# Substitutions in a minibinder against a Burkholderiales tetratricopeptide repeat protein

Target, a tetratricopeptide repeat protein from Burkholderiales: MRLRPAALAFLLAFVSVAASADDLTNAQRLWLAGQRSAAVTEVEQALARAPDDLQLRFALGVMRMELGDRKVAEDIFTRITQDFPDLADPYNNLAVLHAASGELDEAKAALEQALRLQPEHAQAQENLGDVLMRLALRAYERAQKLSLTPSDALSTKITRTLALTRELQPR

Starting design, an 84-residue minibinder: MSEIIELIIDLIILLIAFILFLPEFKKYKKEVKEAKKDFKKNGKSDPAIVQIKKFRGKEYKKIFKEIMKQGKALLKELEEVLNK

Computed backbone of the complex, before any changes:
Amino acid sequence: MRLRPAALAFLLAFVSVAASADDLTNAQRLWLAGQRSAAVTEVEQALARAPDDLQLRFALGVMRMELGDRKVAEDIFTRITQDFPDLADPYNNLAVLHAASGELDEAKAALEQALRLQPEHAQAQENLGDVLMRLALRAYERAQKLSLTPSDALSTKITRTLALTRELQPR
Amino acid sequence: MSEIIELIIDLIILLIAFILFLPEFKKYKKEVKEAKKDFKKNGKSDPAIVQIKKFRGKEYKKIFKEIMKQGKALLKELEEVLNK
């Protein structure tokens, strides 16, 4: 008697999620207590024991991103998208990293991919709005540079859009 | 071996897997509810932890949907066999 492939896939997925639960709980406790380096070390030690664990990889990427380690975080999420191309959240986080580096076209493309995969992804939709506003600012500034005469309306659009853009925090 | 016996065995295995999964799914729902409550109440809940918990919760949700999909498929196959 053989298990059907779908039943086996379910059992494997369940075991994988359950195996990382305690390590994540410990790391999250350390992170919330302000011990961010210890939390990262806890996740890295757990990954040494289970290098392909998706939950640990994603958590490490998020922690590295929050610590400002943009290149490390970008590599982590890029590899997750290569291994699991159907997951929206890594694309959203790549977009946050691209936007933080001023790579607005790349950020927009990553957000569009996240929203193709998960149209109801509220954070990705908000991040797309923020990126589109920055792209609009870029277009307004280019229009001002190409303009032969000063425009008060265009200057007002630039000033107000820039002020709003400076209040946004990508997440 | 009878097709009916194989289907019943598959349903029993899926039920056992569901029973083992249910406590983790309830734990996930509680963790997500608490993370959302902390965020709304304080406005200062850690965005990294909220994101990590939400990502884990999406995987639990996917597992739950797959269990329901497989259970429906097996019940439909059993019904078809019993109606032959």
């Amino acid at each position: 008697m053989r298990l059907r492939p779908a039943a086996l896939a379910f059992l494997l997925a369940f075991v994988s999620v359950a195996a990382s639960a305690d390590d994540l709980t410990n790391a999250q406790r350390l992170w919330l207590a302000g011990q961010r380096s210890a939390a990262v070390t806890e996740v890295e030690q757990a990954l040494a024991r289970a290098p392909d664990d998706l939950q640990l990889r994603f958590a490490l990427g998020v922690m590295r991103m929050e610590l400002g380690d943009r290149k490390v975080a970008e590599d982590i999420f890029t590899r997750i998208t290569q291994d699991f191309p159907d997951l929206a959240d890594p694309y959203n986080n790549l977009a946050v990293l691209h936007a933080a580096s001023g790579e607005l076209d790349e950020a927009k493309a990553a957000l569009e991919q996240a929203l193709r995969l998960q149209p109801e992804h509220a954070q990705a939709q908000e991040n797309l709005g923020d990126v589109l506003m920055r792209l609009a600012l870029r277009a307004y500034e280019r229009a001002q540079k190409l303009s032969l005469t000063p425009s008060d309306a265009l200057s007002t659009k630039i000033t107000r859009t820039l002020a709003l853009t400076r209040e946004l925090q990508p997440r | 071996m009878s097709e009916i016996i194989e289907l019943i065995i598959d349903l029993i295995i899926l039920l056992i897997a569901f029973i083992l999964f249910l406590p983790e799914f309830k734990k996930y729902k509680k963790e997500v509810k608490e993370a959302k409550k902390d965020f709304k109440k304080n406005g200062k809940s850690d965005p990294a932890i909220v994101q990590i918990k939400k990502f884990r919760g999406k995987e639990y949700k996917k597992i739950f949907k797959e269990i329901m999909k497989q259970g429906k498929a097996l019940l439909k196959e059993l019904e078809e066999v019993l109606n032959k």

The site is mostly helical. Both binder helices meet a hydrophobic stretch around target F10 and F14. Helix 2 also crosses target W31 and L32 and a surface formed by L54, F58, V62 and L87, bordered by acidic D89. All structures and effects described here are computed predictions, plausible but untested by experiment.

## Trial 1: A17→S + F55→W + I67→L

The predicted effect of A17→S + F55→W + I67→L is strongly negative. Originally, binder A17 and I67 touch target F10, while F55 lies against target L54, Q55, F58, L87 and D89. The variant cannot be placed reliably on the target, so contacts cannot identify the cause. The starting sequence remains the working design.

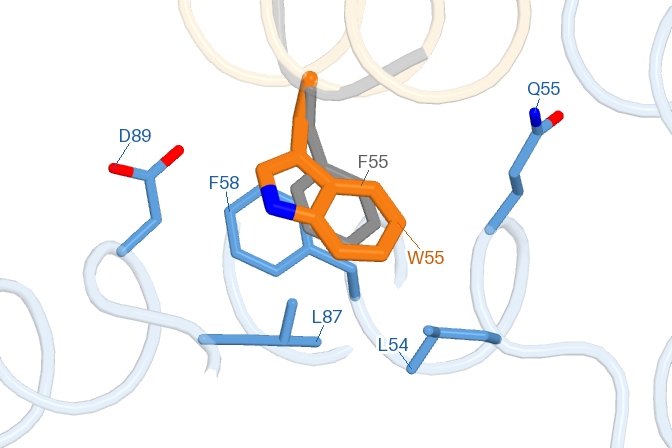
F55→W, with the old side chain in gray, the new one in orange, and target L54, Q55, F58, L87 and D89 in blue. Only one of the repeated predictions is pictured each time, with dashes for its possible hydrogen bonds; the text follows the consensus of the predictions, so the two can differ.

## Trial 2: L20→A + F55→M + K58→R + K62→V

L20→A + F55→M + K58→R + K62→V is expected to reduce affinity and is dropped. Binder A20 only grazes target F14, M55 covers less surface than phenylalanine, and R58 loses lysine's salt bridge to target D89 and hydrogen bond to Q118. Any of these losses could contribute.

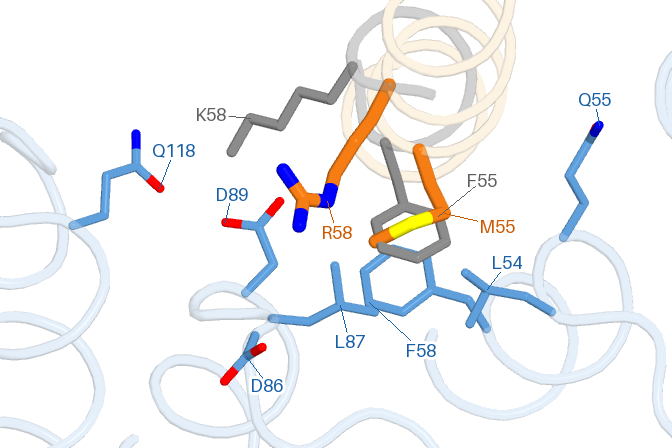
F55→M and K58→R beside target L54, F58, L87, D89 and Q118.

## Trial 3: I9→L + K53→Y + F55→R

Predicted affinity is essentially unchanged by I9→L + K53→Y + F55→R, and the working design stands. Binder L9 leaves target M1, and Y53 still meets target Q28. Binder R55 trades target L54 and L87 for a salt bridge to D89, which may compensate, although a shift in the binder's placement complicates that reading.

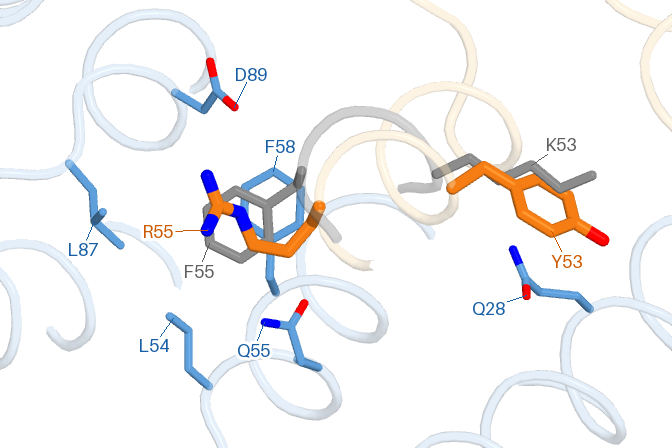
F55→R and K53→Y with target Q28, Q55, F58 and D89.

## Trial 4: L20→I + F39→I + K53→L + E59→M

L20→I + F39→I + K53→L + E59→M is expected to enhance affinity and becomes the working design. Binder M59 gives up glutamate's hydrogen bond to target Q55 but stays against V17, a nonpolar neighbor that plausibly suits methionine better. Binder I20 retains target F14, L53 largely withdraws from target Q28, and position 39 stays outside the interface. Elsewhere, binder E31 gains hydrogen bonds to target T25 and Q28. No single substitution can be credited.

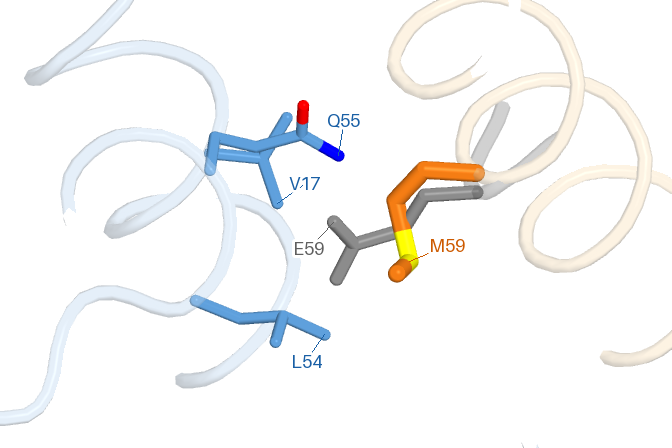
E59→M near target V17, L54 and Q55.

## Trial 5: I63→V

I63→V has a neutral predicted effect and is not kept. The shorter helix 2 side chain still reaches target F10 and F14 but loses V17, suggesting that this contact is dispensable.

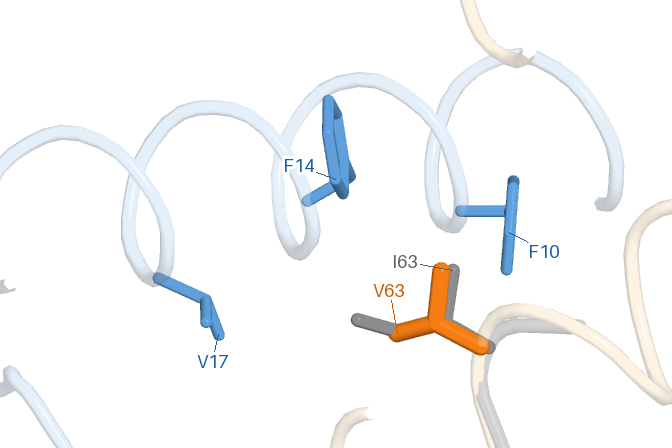
I63→V with target F10, F14 and V17.

## Trial 6: I63→L

I63→L also leaves predicted affinity about level and is set aside. Leucine keeps only target F14, which binder A17 and I67 now touch as I20 lets go. The packing appears redistributed without net benefit.

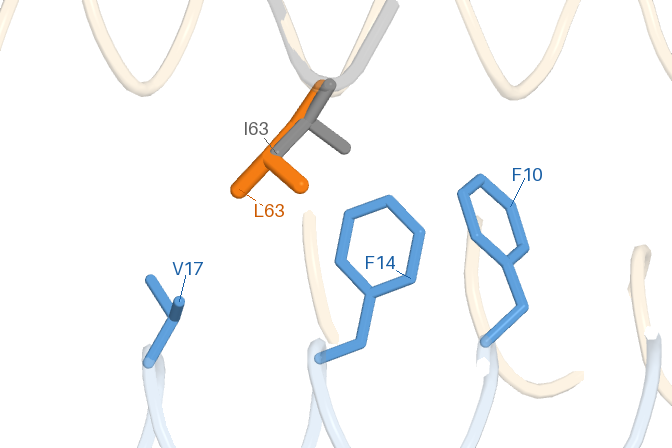
I63→L with target F10, F14 and V17.

## Trial 7: L7→F

No appreciable change is predicted for L7→F, so leucine stays. Its contact from helix 1 to target R4 disappears with phenylalanine and probably contributes little.

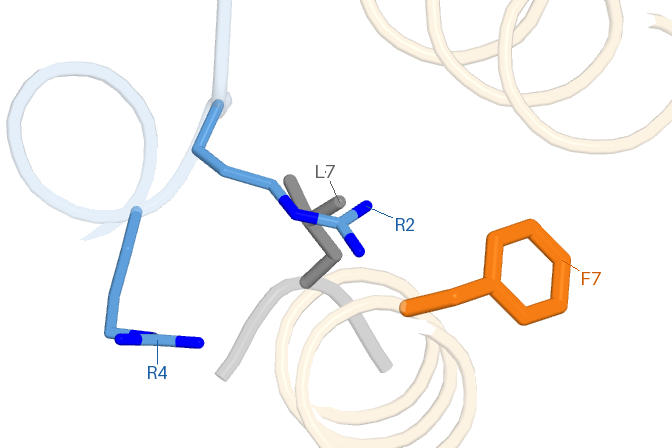
L7→F near target R2 and R4.

## Trial 8: A17→G + E24→K + D46→H

The predicted effect of A17→G + E24→K + D46→H is neutral, and the working design is retained. In the binder's loop, H46 loses aspartate's hydrogen bond to target W31 and salt bridge to R36. Binder K24 exchanges contact with target F14 for a salt bridge to D22, while position 17 remains marginal. Gains and losses may cancel.

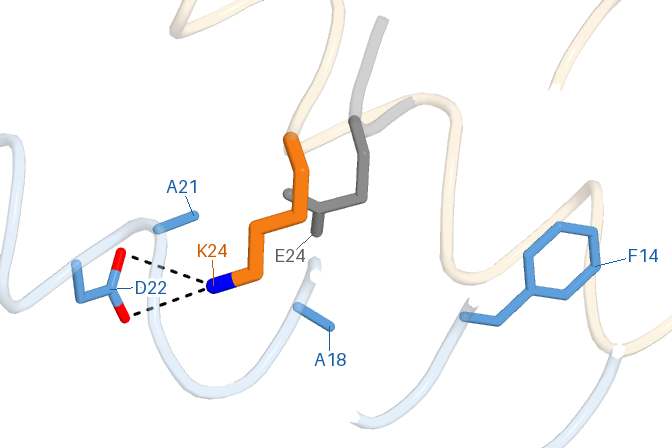
E24→K beside target F14, A18, A21 and D22.

## Trial 9: L7→I + D46→Y + P47→D + F55→Y

L7→I + D46→Y + P47→D + F55→Y has a negative predicted effect and is discarded. Binder Y55 loses target Q55 and L87, perhaps because its hydroxyl fits this largely nonpolar surface poorly. Binder Y46 loses target W31, L32 and R36, although trial 8 suggests that the polar links there can be spared or compensated.

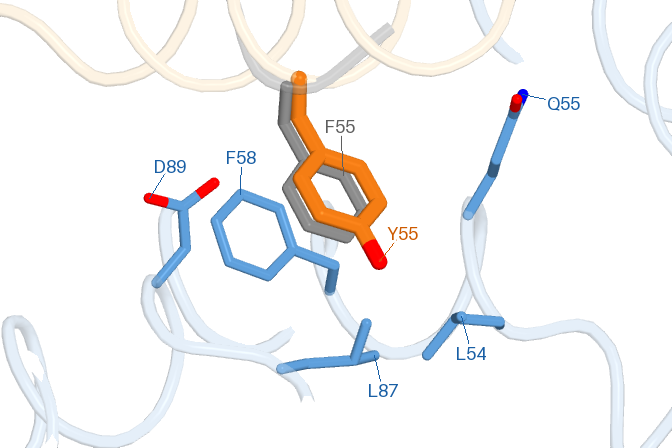
F55→Y among target L54, Q55, F58, L87 and D89.

## Trial 10: I63→D

I63→D is expected to enhance affinity and enters the working design. Aspartate keeps target F14 but loses F10 and V17, so its own contacts do not explain the gain. Elsewhere, binder E6 forms a salt bridge with target R2, binder R56 hydrogen-bonds to target Q55, and binder M59 reaches target L87. Since valine and leucine make no predicted difference, the charge may act indirectly by adjusting how the helices sit.

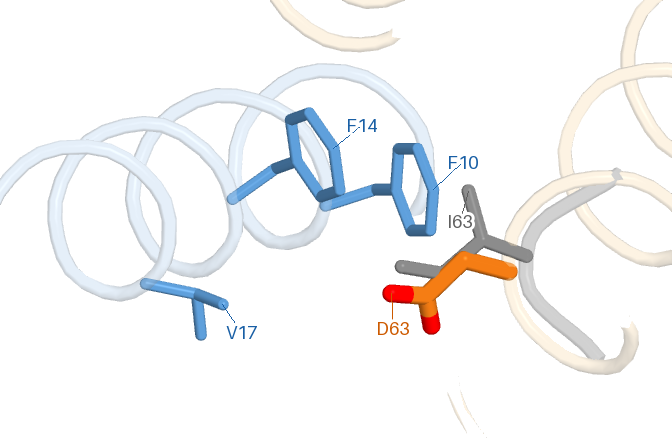
I63→D with target F10, F14 and V17.

## Trial 11: A17→I + E24→F + F55→W

A17→I + E24→F + F55→W is expected to reduce affinity sharply and is rejected. Each larger side chain touches more of the target: I17 adds target L11, F24 adds target F14 and A21, and W55 adds target P90. However, binder E6 loses its salt bridge and E31 its hydrogen bond to target Q28. The extra bulk may disturb the overall fit, and tryptophan, shared with trial 1, is a suspect.

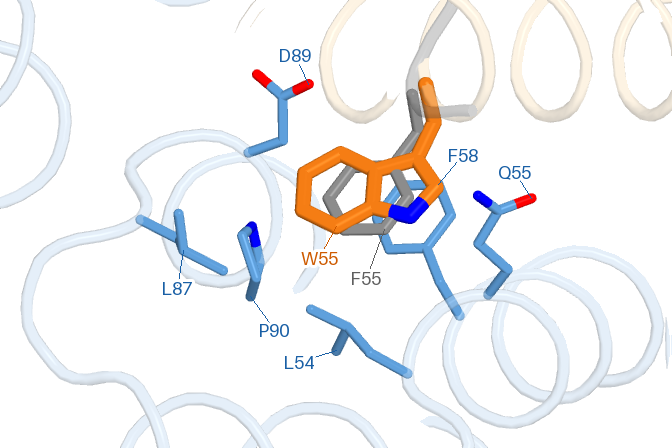
F55→W among target L54, F58, L87, D89 and P90.

## Trial 12: I13→Q + A35→F + P47→E

For I13→Q + A35→F + P47→E the predicted effect is positive, and all three are carried forward. On helix 1, F35 reaches target L32, which alanine does not, while Q13 largely gives up isoleucine's contact with target A7 and L11. At the start of helix 2, E47 forms a new salt bridge with target R171. The added hydrophobic contact and charge pair are plausible contributors, but neither is tested alone.

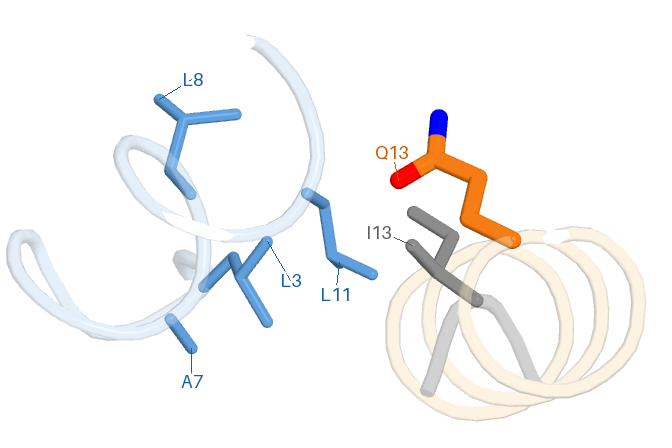
I13→Q near target L3, A7, L8 and L11.

## Trial 13: E31→D

E31→D makes little predicted difference and is not adopted. The shorter acid still hydrogen-bonds to target T25, and the link to Q28 now involves the backbone, apparently an adequate replacement.

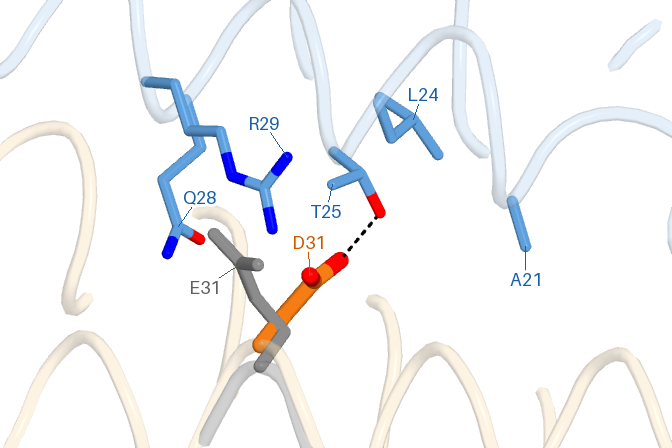
E31→D beside target T25, Q28 and R29.

## Trial 14: E24→D + K44→R + F55→L + R56→H

A large negative effect is predicted for E24→D + K44→R + F55→L + R56→H, which is dropped. Binder D24 loses glutamate's hydrogen bonds to the target backbone at S20 and A21. Binder L55 loses target L54 and D89, and H56 keeps target Q55 but exchanges L24 for A21. Position 44 has little contact either way, so shorter reach at the other positions is the likelier cause.

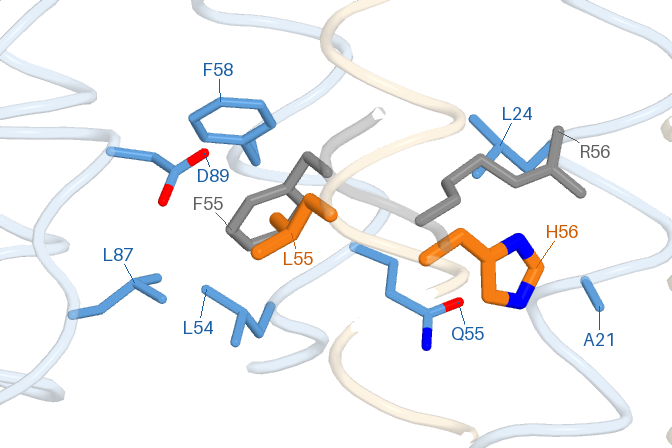
F55→L and R56→H with target A21, L24, L54, Q55, F58 and D89.

## Trial 15: I49→A

I49→A is expected to reduce affinity, so isoleucine stays. From helix 2 it spans target Q28, W31 and L32, whereas alanine reaches only L32. This isolated change suggests that hydrophobic bulk matters here.

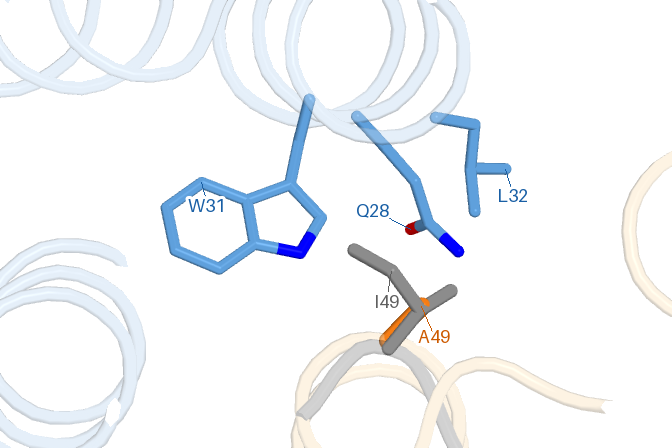
I49→A against target Q28, W31 and L32.

## Trial 16: Q13→I + D38→E + Q51→K

The predicted effect of Q13→I + D38→E + Q51→K is negative, leaving the working design in place. Binder I13 regains target A7 and L11, and E38 reaches target L32. Binder K51 preserves the hydrogen bond to target N93 but exchanges F58 for M65. A charge beside this nonpolar patch may be costly, though the reversal at position 13 could also matter.

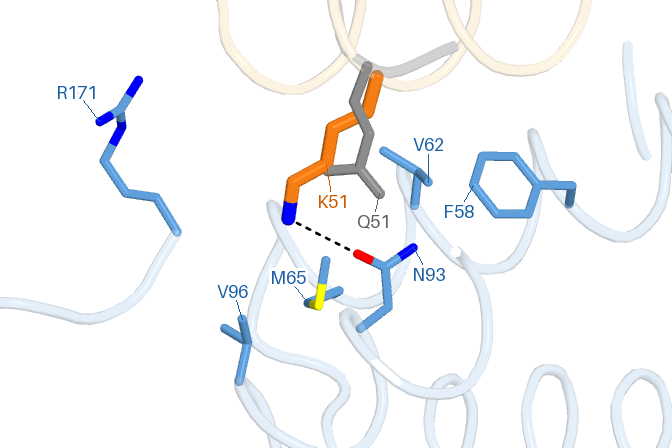
Q51→K near target F58, V62, M65 and N93.

## Trial 17: A48→Y + I49→T + L53→Y + K65→E

A48→Y + I49→T + L53→Y + K65→E is expected to reduce affinity greatly and is not kept. Binder Y48 gains a hydrogen bond to target E66 but leaves W31, and T49, like alanine, retains only target L32. Binder Y53 rests on target Q28, and E65 makes no lasting contact. Uncovering target W31 may account for part of the decline.

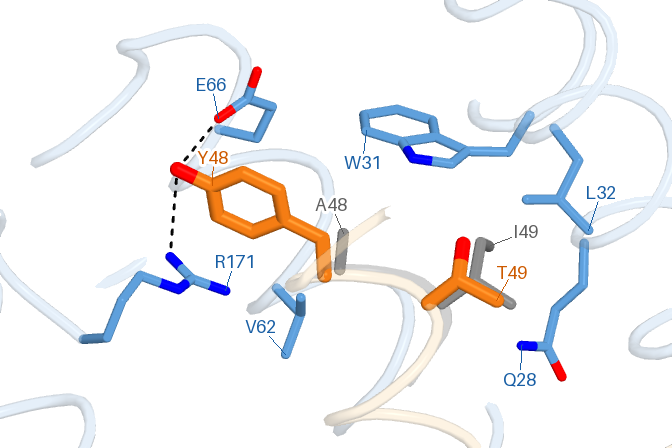
A48→Y and I49→T with target Q28, W31, L32, V62 and E66.

## The final design and what the target favors

The best design comes from trial 12 and carries I13→Q + L20→I + A35→F + F39→I + P47→E + K53→L + E59→M + I63→D. Relative to the start, the predicted effect is strongly positive.

Final design: MSEIIELIIDLIQLLIAFIIFLPEFKKYKKEVKEFKKDIKKNGKSDEAIVQILKFRGKMYKKDFKEIMKQGKALLKELEEVLNK

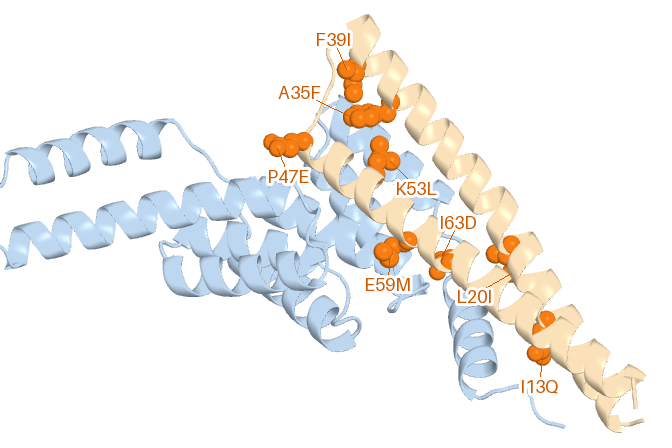
The final complex, with the target in pale blue, the binder in pale orange, and side chains that differ from the start as orange spheres.

The predictions favor a closely fitted hydrophobic face on binder helix 2: small A48 and bulkier I49 against target W31, I52 against target A59, V62 and M63, and F55 against target L54, F58 and L87. The evidence is most direct for I49. Helix 1 adds nonpolar contacts, with I20 and F21 on target F14 and F35 on target L32.

Around this core, the favored design pairs binder E47 with target R171, K58 with target D89, and neutral Q51 with target N93. Binder E24 reaches the target backbone, position 31 accepts either acid, and position 63 favors aspartate over the branched hydrophobic residues tried.

The predictions argue against shrinking binder I49 and, less directly, against lysine at 51 or replacing F55. Every combination containing tryptophan, tyrosine, methionine or leucine at 55 fares worse, and only the one with arginine breaks even. Enlarging side chains simply to touch more of the target brings no dependable gain in predicted affinity.